# A minibinder for a flavodoxin-like fold domain

The target was a flavodoxin-like fold domain-containing protein from Actinomycetota.

Target sequence: MKTLVMQAHPLDESFSTALLQAVRQTLESSGISPTVIRLAQGEEPDLSRANFEHVIAVCPTWWGSPPAILLDWLQRTLAPYVDGNQPASCSPLRLVRRLSVVTSHGSSRLINRLQGEPGRQTWSRVVVPCCHPEVKFEWISLYKIDRSTPEQRATFLDDVSSRFTSGRVPA

Starting minibinder sequence: GRENLKMLQQNANALERYVSRSNFLTEKQKKDFLKTIAELKKVDKKSSDSEIKSALDRQLKLQAQVNRIPLASR

Predicted starting complex, target first:
């Protein structure tokens, strides 16, 4: 499964780096060599062949939004297919059968649900329709990150790794 | 610190492009958001760490407001 991992954290900080490394190392141990792109460093994926089948975004969710560098990339990449100027079946993500977002929130899961999950909705309402019709969407988030303990962060890294160990799409 | 300034500047440019190109924002919304983004871009390496952090906080709240407008209009 041809896999793209995009890190979109504007700062080079240790937990975001640990998440990226956990995803990459787990995929490699499963025989998958991902394309790794760090948007904050000016890197962009080559989507000219539109041949990725698994896309993994590693990014924070701030105030219910992905960071601006990711919003800009999504708009530049997907706007014609979101706006209806081109069919979604022609999108550069058209072969993506698995879409995974590994993210974090300052607020609790409950508060985020009461607010309508705007971060998740960006992906499910905007990005998912540009993917393969059989796409499976995964939302993997550590909540209350600012109050998280080292143990909670380590447990989250293990959960993230287990999600990608077999290449399985969770139910 | 100075890493916060780099993030502020990079995000400001990305957010400016996103707002300018939006098909979901009204022209008044674009004007108001772009004015705020321009004010935040005046923060530079001569600004205090506190000023940089405050500007970044405002920028992050602004990007969330911008992102929610398409959801509300659908």
């Amino acid at each position: 499964m041809k896999t793209l991992v995009m890190q979109a954290h504007p700062l080079d900080e240790s937990f975001s780096t640990a998440l990226l490394q956990a995803v990459r190392q787990t995929l490699e141990s499963s025989g998958i060599s991902p394309t790794v792109i760090r948007l904050a460093q000016g890197e962009e994926p080559d989507l000219s062949r539109a041949n990725f089948e698994h896309v993994i975004a590693v990014c924070p969710t701030w105030w219910g939004s992905p960071p601006a560098i990711l919003l800009d990339w999504l708009q530049r990449t997907l706007a014609p297919y979101v706006d209806g100027n081109q069919p979604a079946s022609c999108s550069p993500l058209r072969l993506v059968r698995r879409l995974s977002v590994v993210t974090s929130h300052g607020s609790s899961r409950l508060i985020n649900r009461l607010q309508g999950e705007p971060g998740r909705q960006t992906w499910s309402r905007v990005v998912v329709p540009c993917c393969h019709p059989e796409v499976k969407f995964e939302w993997i988030s550590l909540y209350k990150i600012d109050r998280s303990t080292p143990e909670q962060r380590a447990t989250f890294l293990d959960d993230v790794s287990s999600r990608f160990t077999s290449g399985r799409v969770p139910a | 610190g100075r890493e916060n300034l780099k993030m502020l500047q990079q995000n400001a440019n990305a957010l400016e492009r996103y707002v300018s190109r939006s098909n979901f924002l009204t022209e008044k919304q674009k004007k108001d958001f772009l004015k705020t983004i321009a004010e935040l871009k005046k923060v530079d390496k001569k600004s205090s760490d506190s000023e940089i952090k405050s500007a970044l906080d405002r920028q992050l709240k602004l990007q969330a407001q911008v992102n929610r407008i398409p959801l509300a209009s659908r």

All structures were predicted, and every binding outcome was computed from them rather than measured.

## The helices facing the target's W62, W63 and Q75

The first trial made the change A64F in helix 3 of the binder, where the alanine rested against the target's W63. With A64F applied, predicted binding went down, and the starting design remained the parent. The phenylalanine still touched W63 and also reached the target's P118. The added contact brought no benefit, perhaps because the space beside W63 suited a methyl group better than a rigid ring.

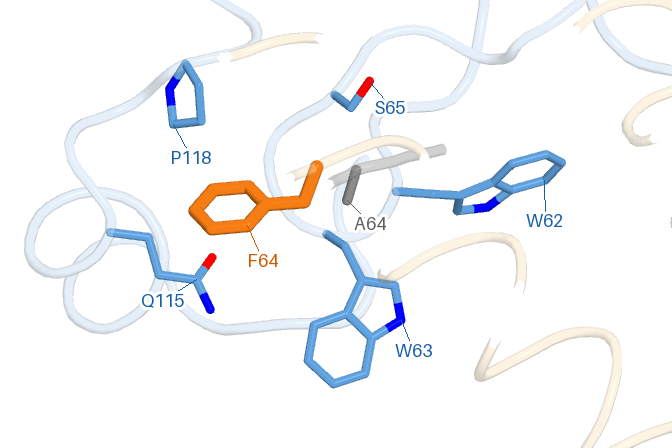
A64F near the target's W63 and P118, with the old side chain in gray, the new one in orange and target residues in blue. Here and below, any dashes link polar atoms that lie close in one sampled model; some don't hold up in repeat predictions, and the text doesn't count them.

The next change, Y18H, lay in helix 1. The tyrosine packed against the target's L71 and Q75, and its backbone formed a hydrogen bond with Q75. The Y18H variant showed greatly reduced predicted binding and was discarded. The complex could not be modelled with confidence, so no new contacts could be read. Histidine is smaller and more polar than tyrosine, and may have covered this partly nonpolar surface poorly.

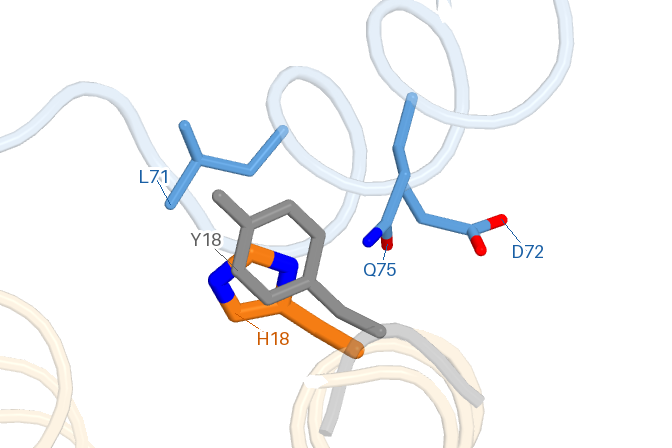
Y18H with the target's L71, D72 and Q75.

In helix 3, L60F replaced a leucine that lay against the target's W62. This variant roughly kept its predicted affinity, and the parent stayed as it was. The phenylalanine touched both W62 and W63, while the binder's L71 and R74 gained hydrogen bonds to the target's R125. The site evidently had room for a ring, although the contacts did not explain why these additions yielded nothing.

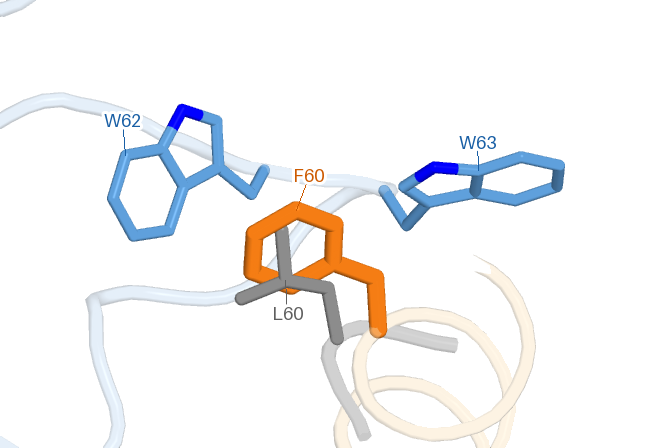
L60F beside the target's W62 and W63.

The same leucine on W62 was then changed by L60M. Given methionine, the binder was predicted to bind the target better, and this variant became the parent. Methionine had the same partner as leucine, so any advantage probably lay in the quality of the fit. Its unbranched, flexible, sulfur-containing side chain may have settled against the tryptophan more closely than either branched leucine or rigid phenylalanine.

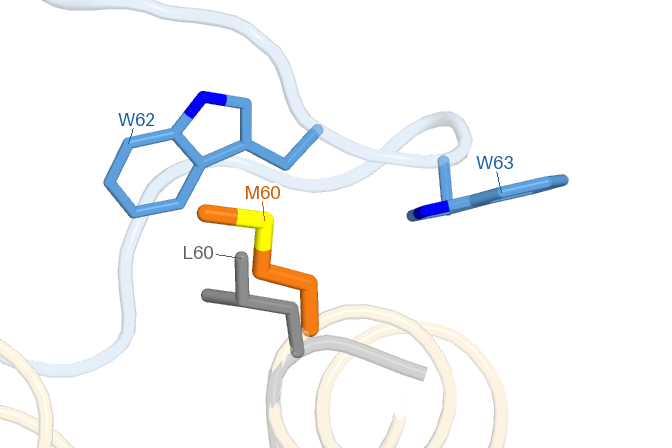
L60M beside the target's W62 and W63.

## Helix 1 and the loop that follows it

The following trial introduced N11Y, at an asparagine that packed against the target's A68. Predicted affinity worsened sharply, and the change was dropped. No reliable bound arrangement emerged. A plausible reading was that the binder's helix approached the target too closely here to accommodate a tyrosine.

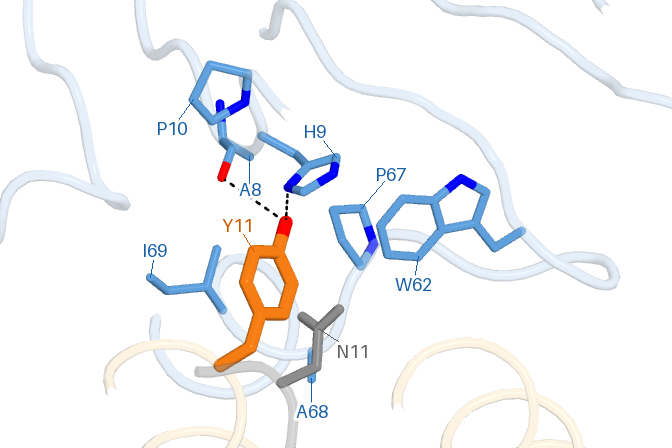
N11Y among target residues that include P10, P67, A68 and I69.

N23I altered the loop after helix 1, where the parent's asparagine only grazed the target's D83. When it was applied, modelled binding fell, so the asparagine stayed. The isoleucine packed against D83, and the binder's Y18 gained contact with the target's D72 while R17 lost its packing there. A hydrocarbon side chain is a poor partner for a carboxylate, whereas asparagine can donate a hydrogen bond to it, as it had in the starting model. That mismatch or the shift around D72 could have caused the decline.

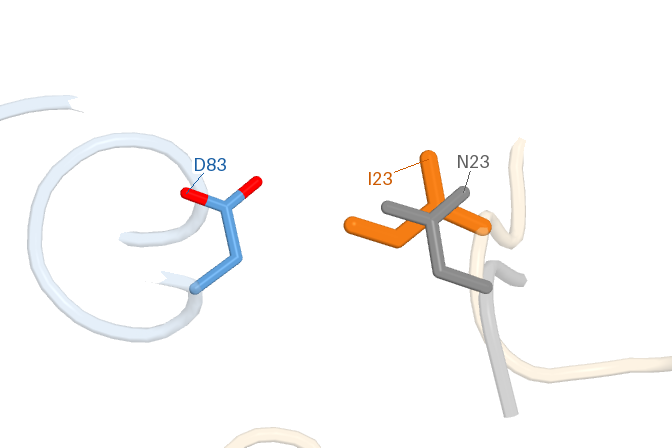
N23I next to the target's D83.

Near the start of helix 1, M7E replaced a methionine that touched the target's P10, L11 and W62. The M7E variant showed improved predicted binding and became the parent, now carrying M7E/L60M. The glutamate kept contact with P10 and W62 but left L11, and the binder's N11 gained hydrogen bonds to the backbone of the target's A68 and I69. Glutamate may have suited a partly exposed site, with its methylene groups packing against the rings and its charge remaining in water.

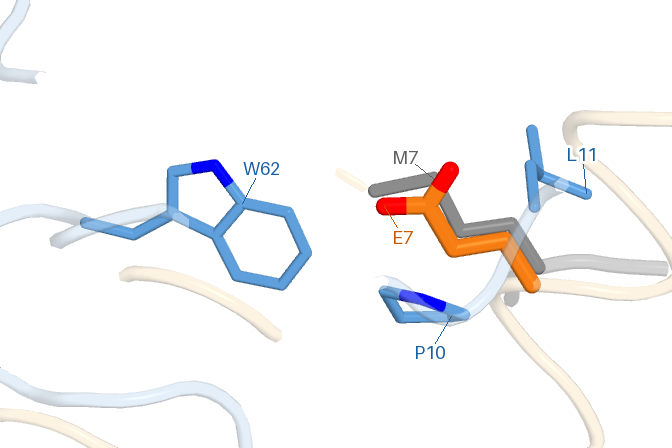
M7E with the target's P10, L11 and W62.

R17K exchanged one positive residue for another, at an arginine that packed against the target's D72 and formed a salt bridge with it. The variant lost much of its predicted affinity and was rejected. The lysine made only marginal contact with D72 and Q75. The backbone hydrogen bonds from the binder's N11 to the target also disappeared, as did the contact of the binder's R68 with the target's P118. Charge alone was apparently insufficient, and the reach and flat, hydrogen-bonding guanidinium group of arginine were probably needed to hold D72.

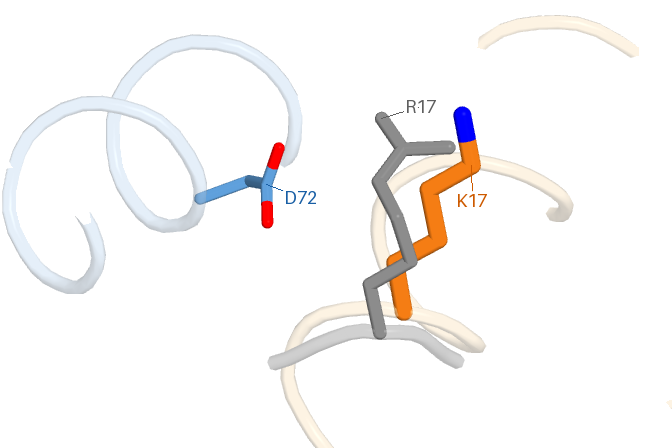
R17K opposite the target's D72.

Q10V replaced a glutamine that was hydrogen-bonded to the backbone of the target's A40. With valine, the binder was expected to bind about as well as before, and the parent was retained. The valine packed against the target's P10, and the binder's K6, Y18 and F24 picked up contacts with the target's L11, D72 and D83, respectively. Meanwhile, the binder's N11 lost its hold on A68 and I69. The new packing may have offset the lost interactions, and the bond to A40 appeared dispensable.

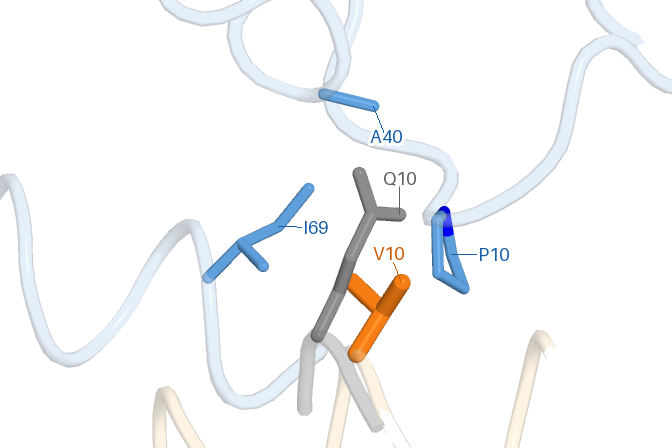
Q10V near the target's P10, A40 and I69.

The next trial made the change Y18N, again removing the tyrosine that lay on the target's L71 and Q75. Computed affinity dropped steeply, and the tyrosine was kept. As with histidine, no trustworthy model of the complex was obtained. Both replacements could still in principle have made the backbone hydrogen bond, which suggested that the large aromatic side chain was what the site required.

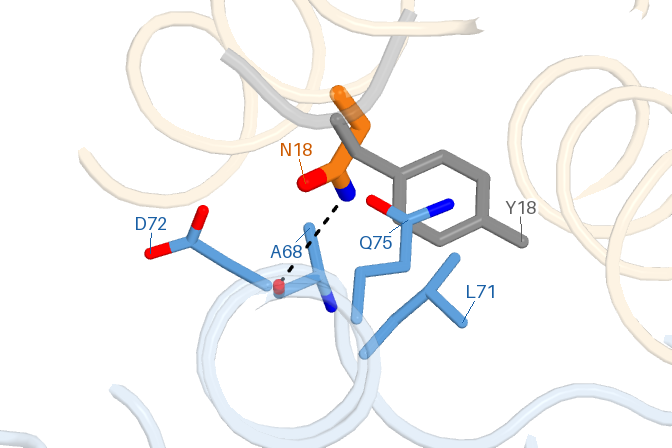
Y18N with the target's A68, L71, D72 and Q75.

E7K reversed the charge of the glutamate that packed on the target's P10 and W62. With this change, predicted binding fell far below that of the parent, which was retained. The lysine touched the target's L11 instead of P10 and W62. The binder's N11 lost its packing on A68 and its hydrogen bond to I69, while Y18 gained contact with D72. Both methionine and glutamate had touched P10 and W62, so leaving that patch was a likely cause. Simple charge pairing offered no explanation, since the nearby target residue D12 was acidic.

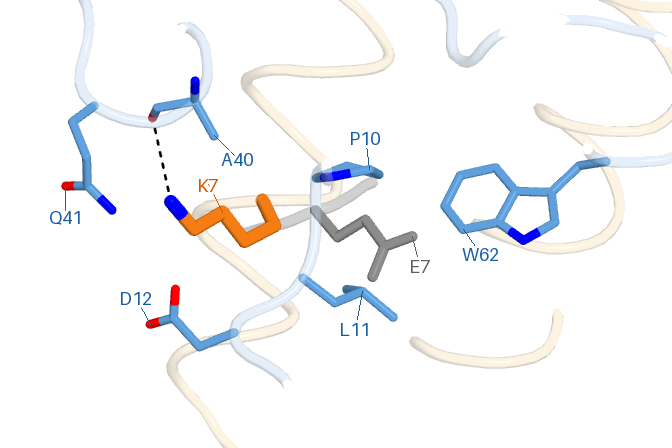
E7K among target residues that include P10, L11, D12 and W62.

## The target's V126 and the surface from W62 to I69

P70Y changed a proline in helix 3 that had no consistent contact with the target. The variant showed stronger predicted binding and became the parent, carrying M7E/L60M/P70Y. The tyrosine packed against the target's V126, although the binder's R68 lost contact with the target's P118. The ring probably extended the interface over an unused nonpolar surface. Removing proline, which lacks a backbone NH for helical hydrogen bonding, may also have steadied the helix, and this trial could not separate the two effects.

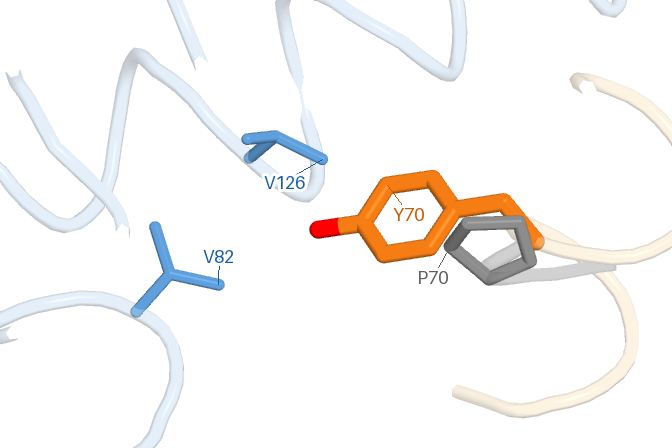
P70Y near the target's V82 and V126.

E7M restored the original residue in place of the glutamate on the target's P10 and W62. The variant lost predicted affinity, and glutamate was carried forward. Methionine kept both contacts and regained the target's L11, with no changes seen elsewhere. The preference for glutamate therefore held in a parent containing Y70, though the contacts did not account for it. In particular, the hydrogen bonds of the binder's N11 were unlikely to be the whole explanation.

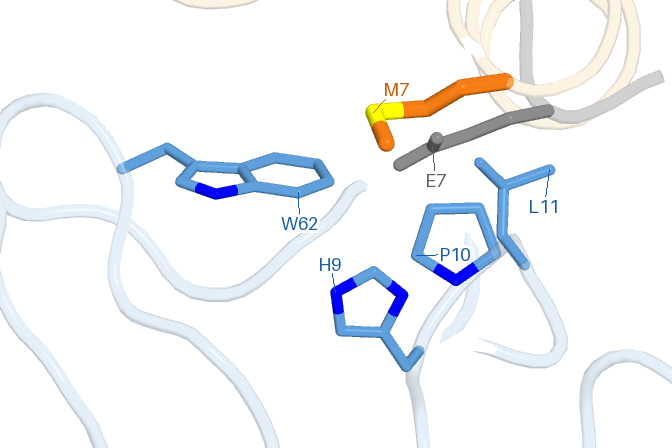
E7M with the target's H9, P10, L11 and W62.

M60L likewise restored a starting residue, replacing the methionine on the target's W62. Given leucine, the binder was predicted to bind worse, so methionine stayed. The leucine still touched W62, and the binder's Y18 and R74 gained contacts with the target's D72 and V82, respectively. Methionine had now outperformed leucine in two backgrounds, which supported the inference that its shape suited the tryptophan better.

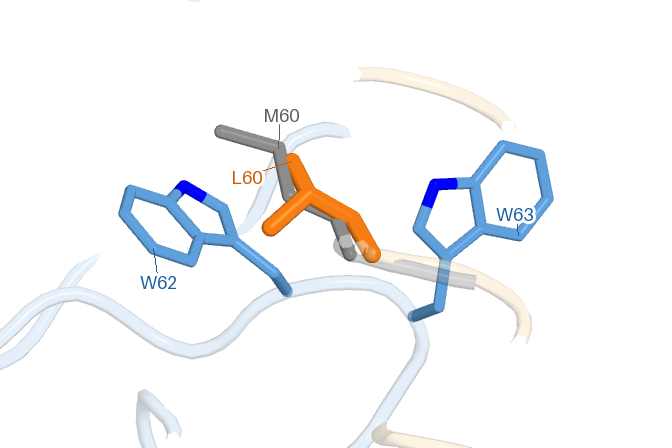
M60L beside the target's W62 and W63.

N11D replaced the asparagine that packed on the target's A68 and hydrogen-bonded to the backbone of A68 and I69. Predicted affinity was about maintained, and the parent was left unchanged. The aspartate kept the packing but not the hydrogen bonds, and the binder's Q63 lost its bond to the backbone of the target's P66. Set beside N11Y, this result suggested that compact size mattered more at position 11 than any particular hydrogen bond.

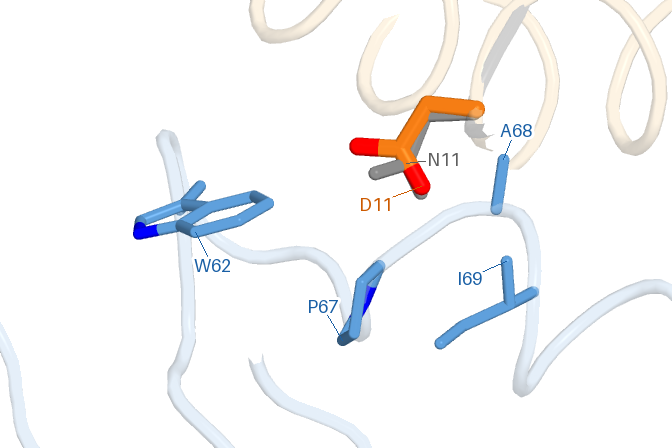
N11D with the target's W62, P67, A68 and I69.

Q63M altered a glutamine in helix 3 that packed against the target's W62, P67 and A68 and hydrogen-bonded to the backbone of P66 and A68. Once the change was applied, modelled binding went down by a large margin, and the variant was rejected. Methionine packed against all of these residues but made no hydrogen bonds, while the binder's N11 and N67 gained contacts with the target's P10 and S65, respectively. It probably covered polar backbone groups without satisfying them. Losing the P66 bond had been tolerated in N11D, so the bond to A68, or the loss of both together, may have been decisive.

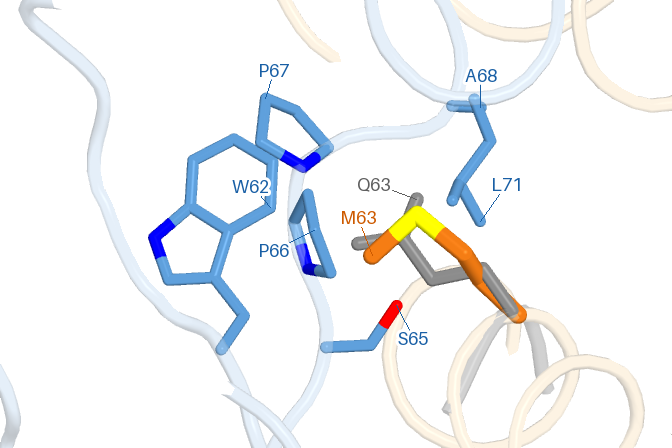
Q63M among target residues that include W62, P66, P67 and A68.

## The interface as a whole

The best design was M7E/L60M/P70Y. Its predicted binding was far better than that of the starting design, and its interface was modelled with confidence.

Final sequence: GRENLKELQQNANALERYVSRSNFLTEKQKKDFLKTIAELKKVDKKSSDSEIKSALDRQMKLQAQVNRIYLASR

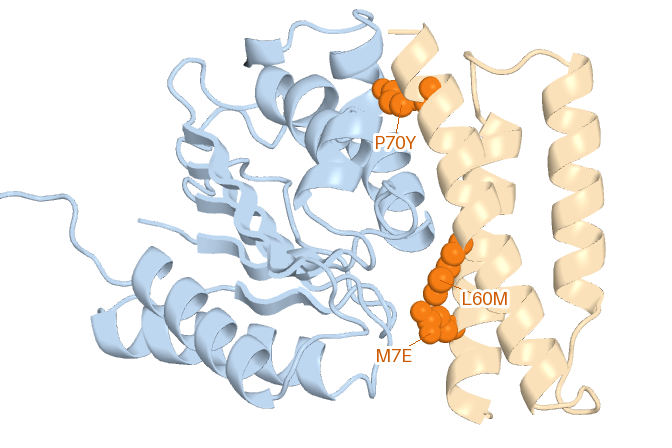
The whole final complex, with the target in pale blue, the binder in pale orange and the side chains that differ from the start as orange spheres.

The predictions favored an interface carried by helices 1 and 3 of the binder. On helix 1, they called for tyrosine at position 18 against the target's L71 and Q75, arginine at 17 to pair with D72, and glutamate at 7 against P10 and W62. Position 11 suited a compact residue beside the target's A68, either asparagine or aspartate, whereas position 10 accepted valine as well as glutamine. In the following loop, polar asparagine was preferred at 23, facing the target's D83.

On helix 3, the predictions favored glutamine at position 63 to hydrogen-bond with the target's backbone at P66 and A68, flexible methionine at 60 against W62, small alanine at 64 beside W63, and tyrosine at 70 to reach V126. They disfavored bulky rings at binder positions 11 and 64, smaller polar residues at 18, lysine at 7 or 17, and nonpolar replacements at 23 or 63. Additional contacts alone were a poor guide to predicted binding, and the target appeared to reward side chains whose size, shape and polarity matched the surface they covered.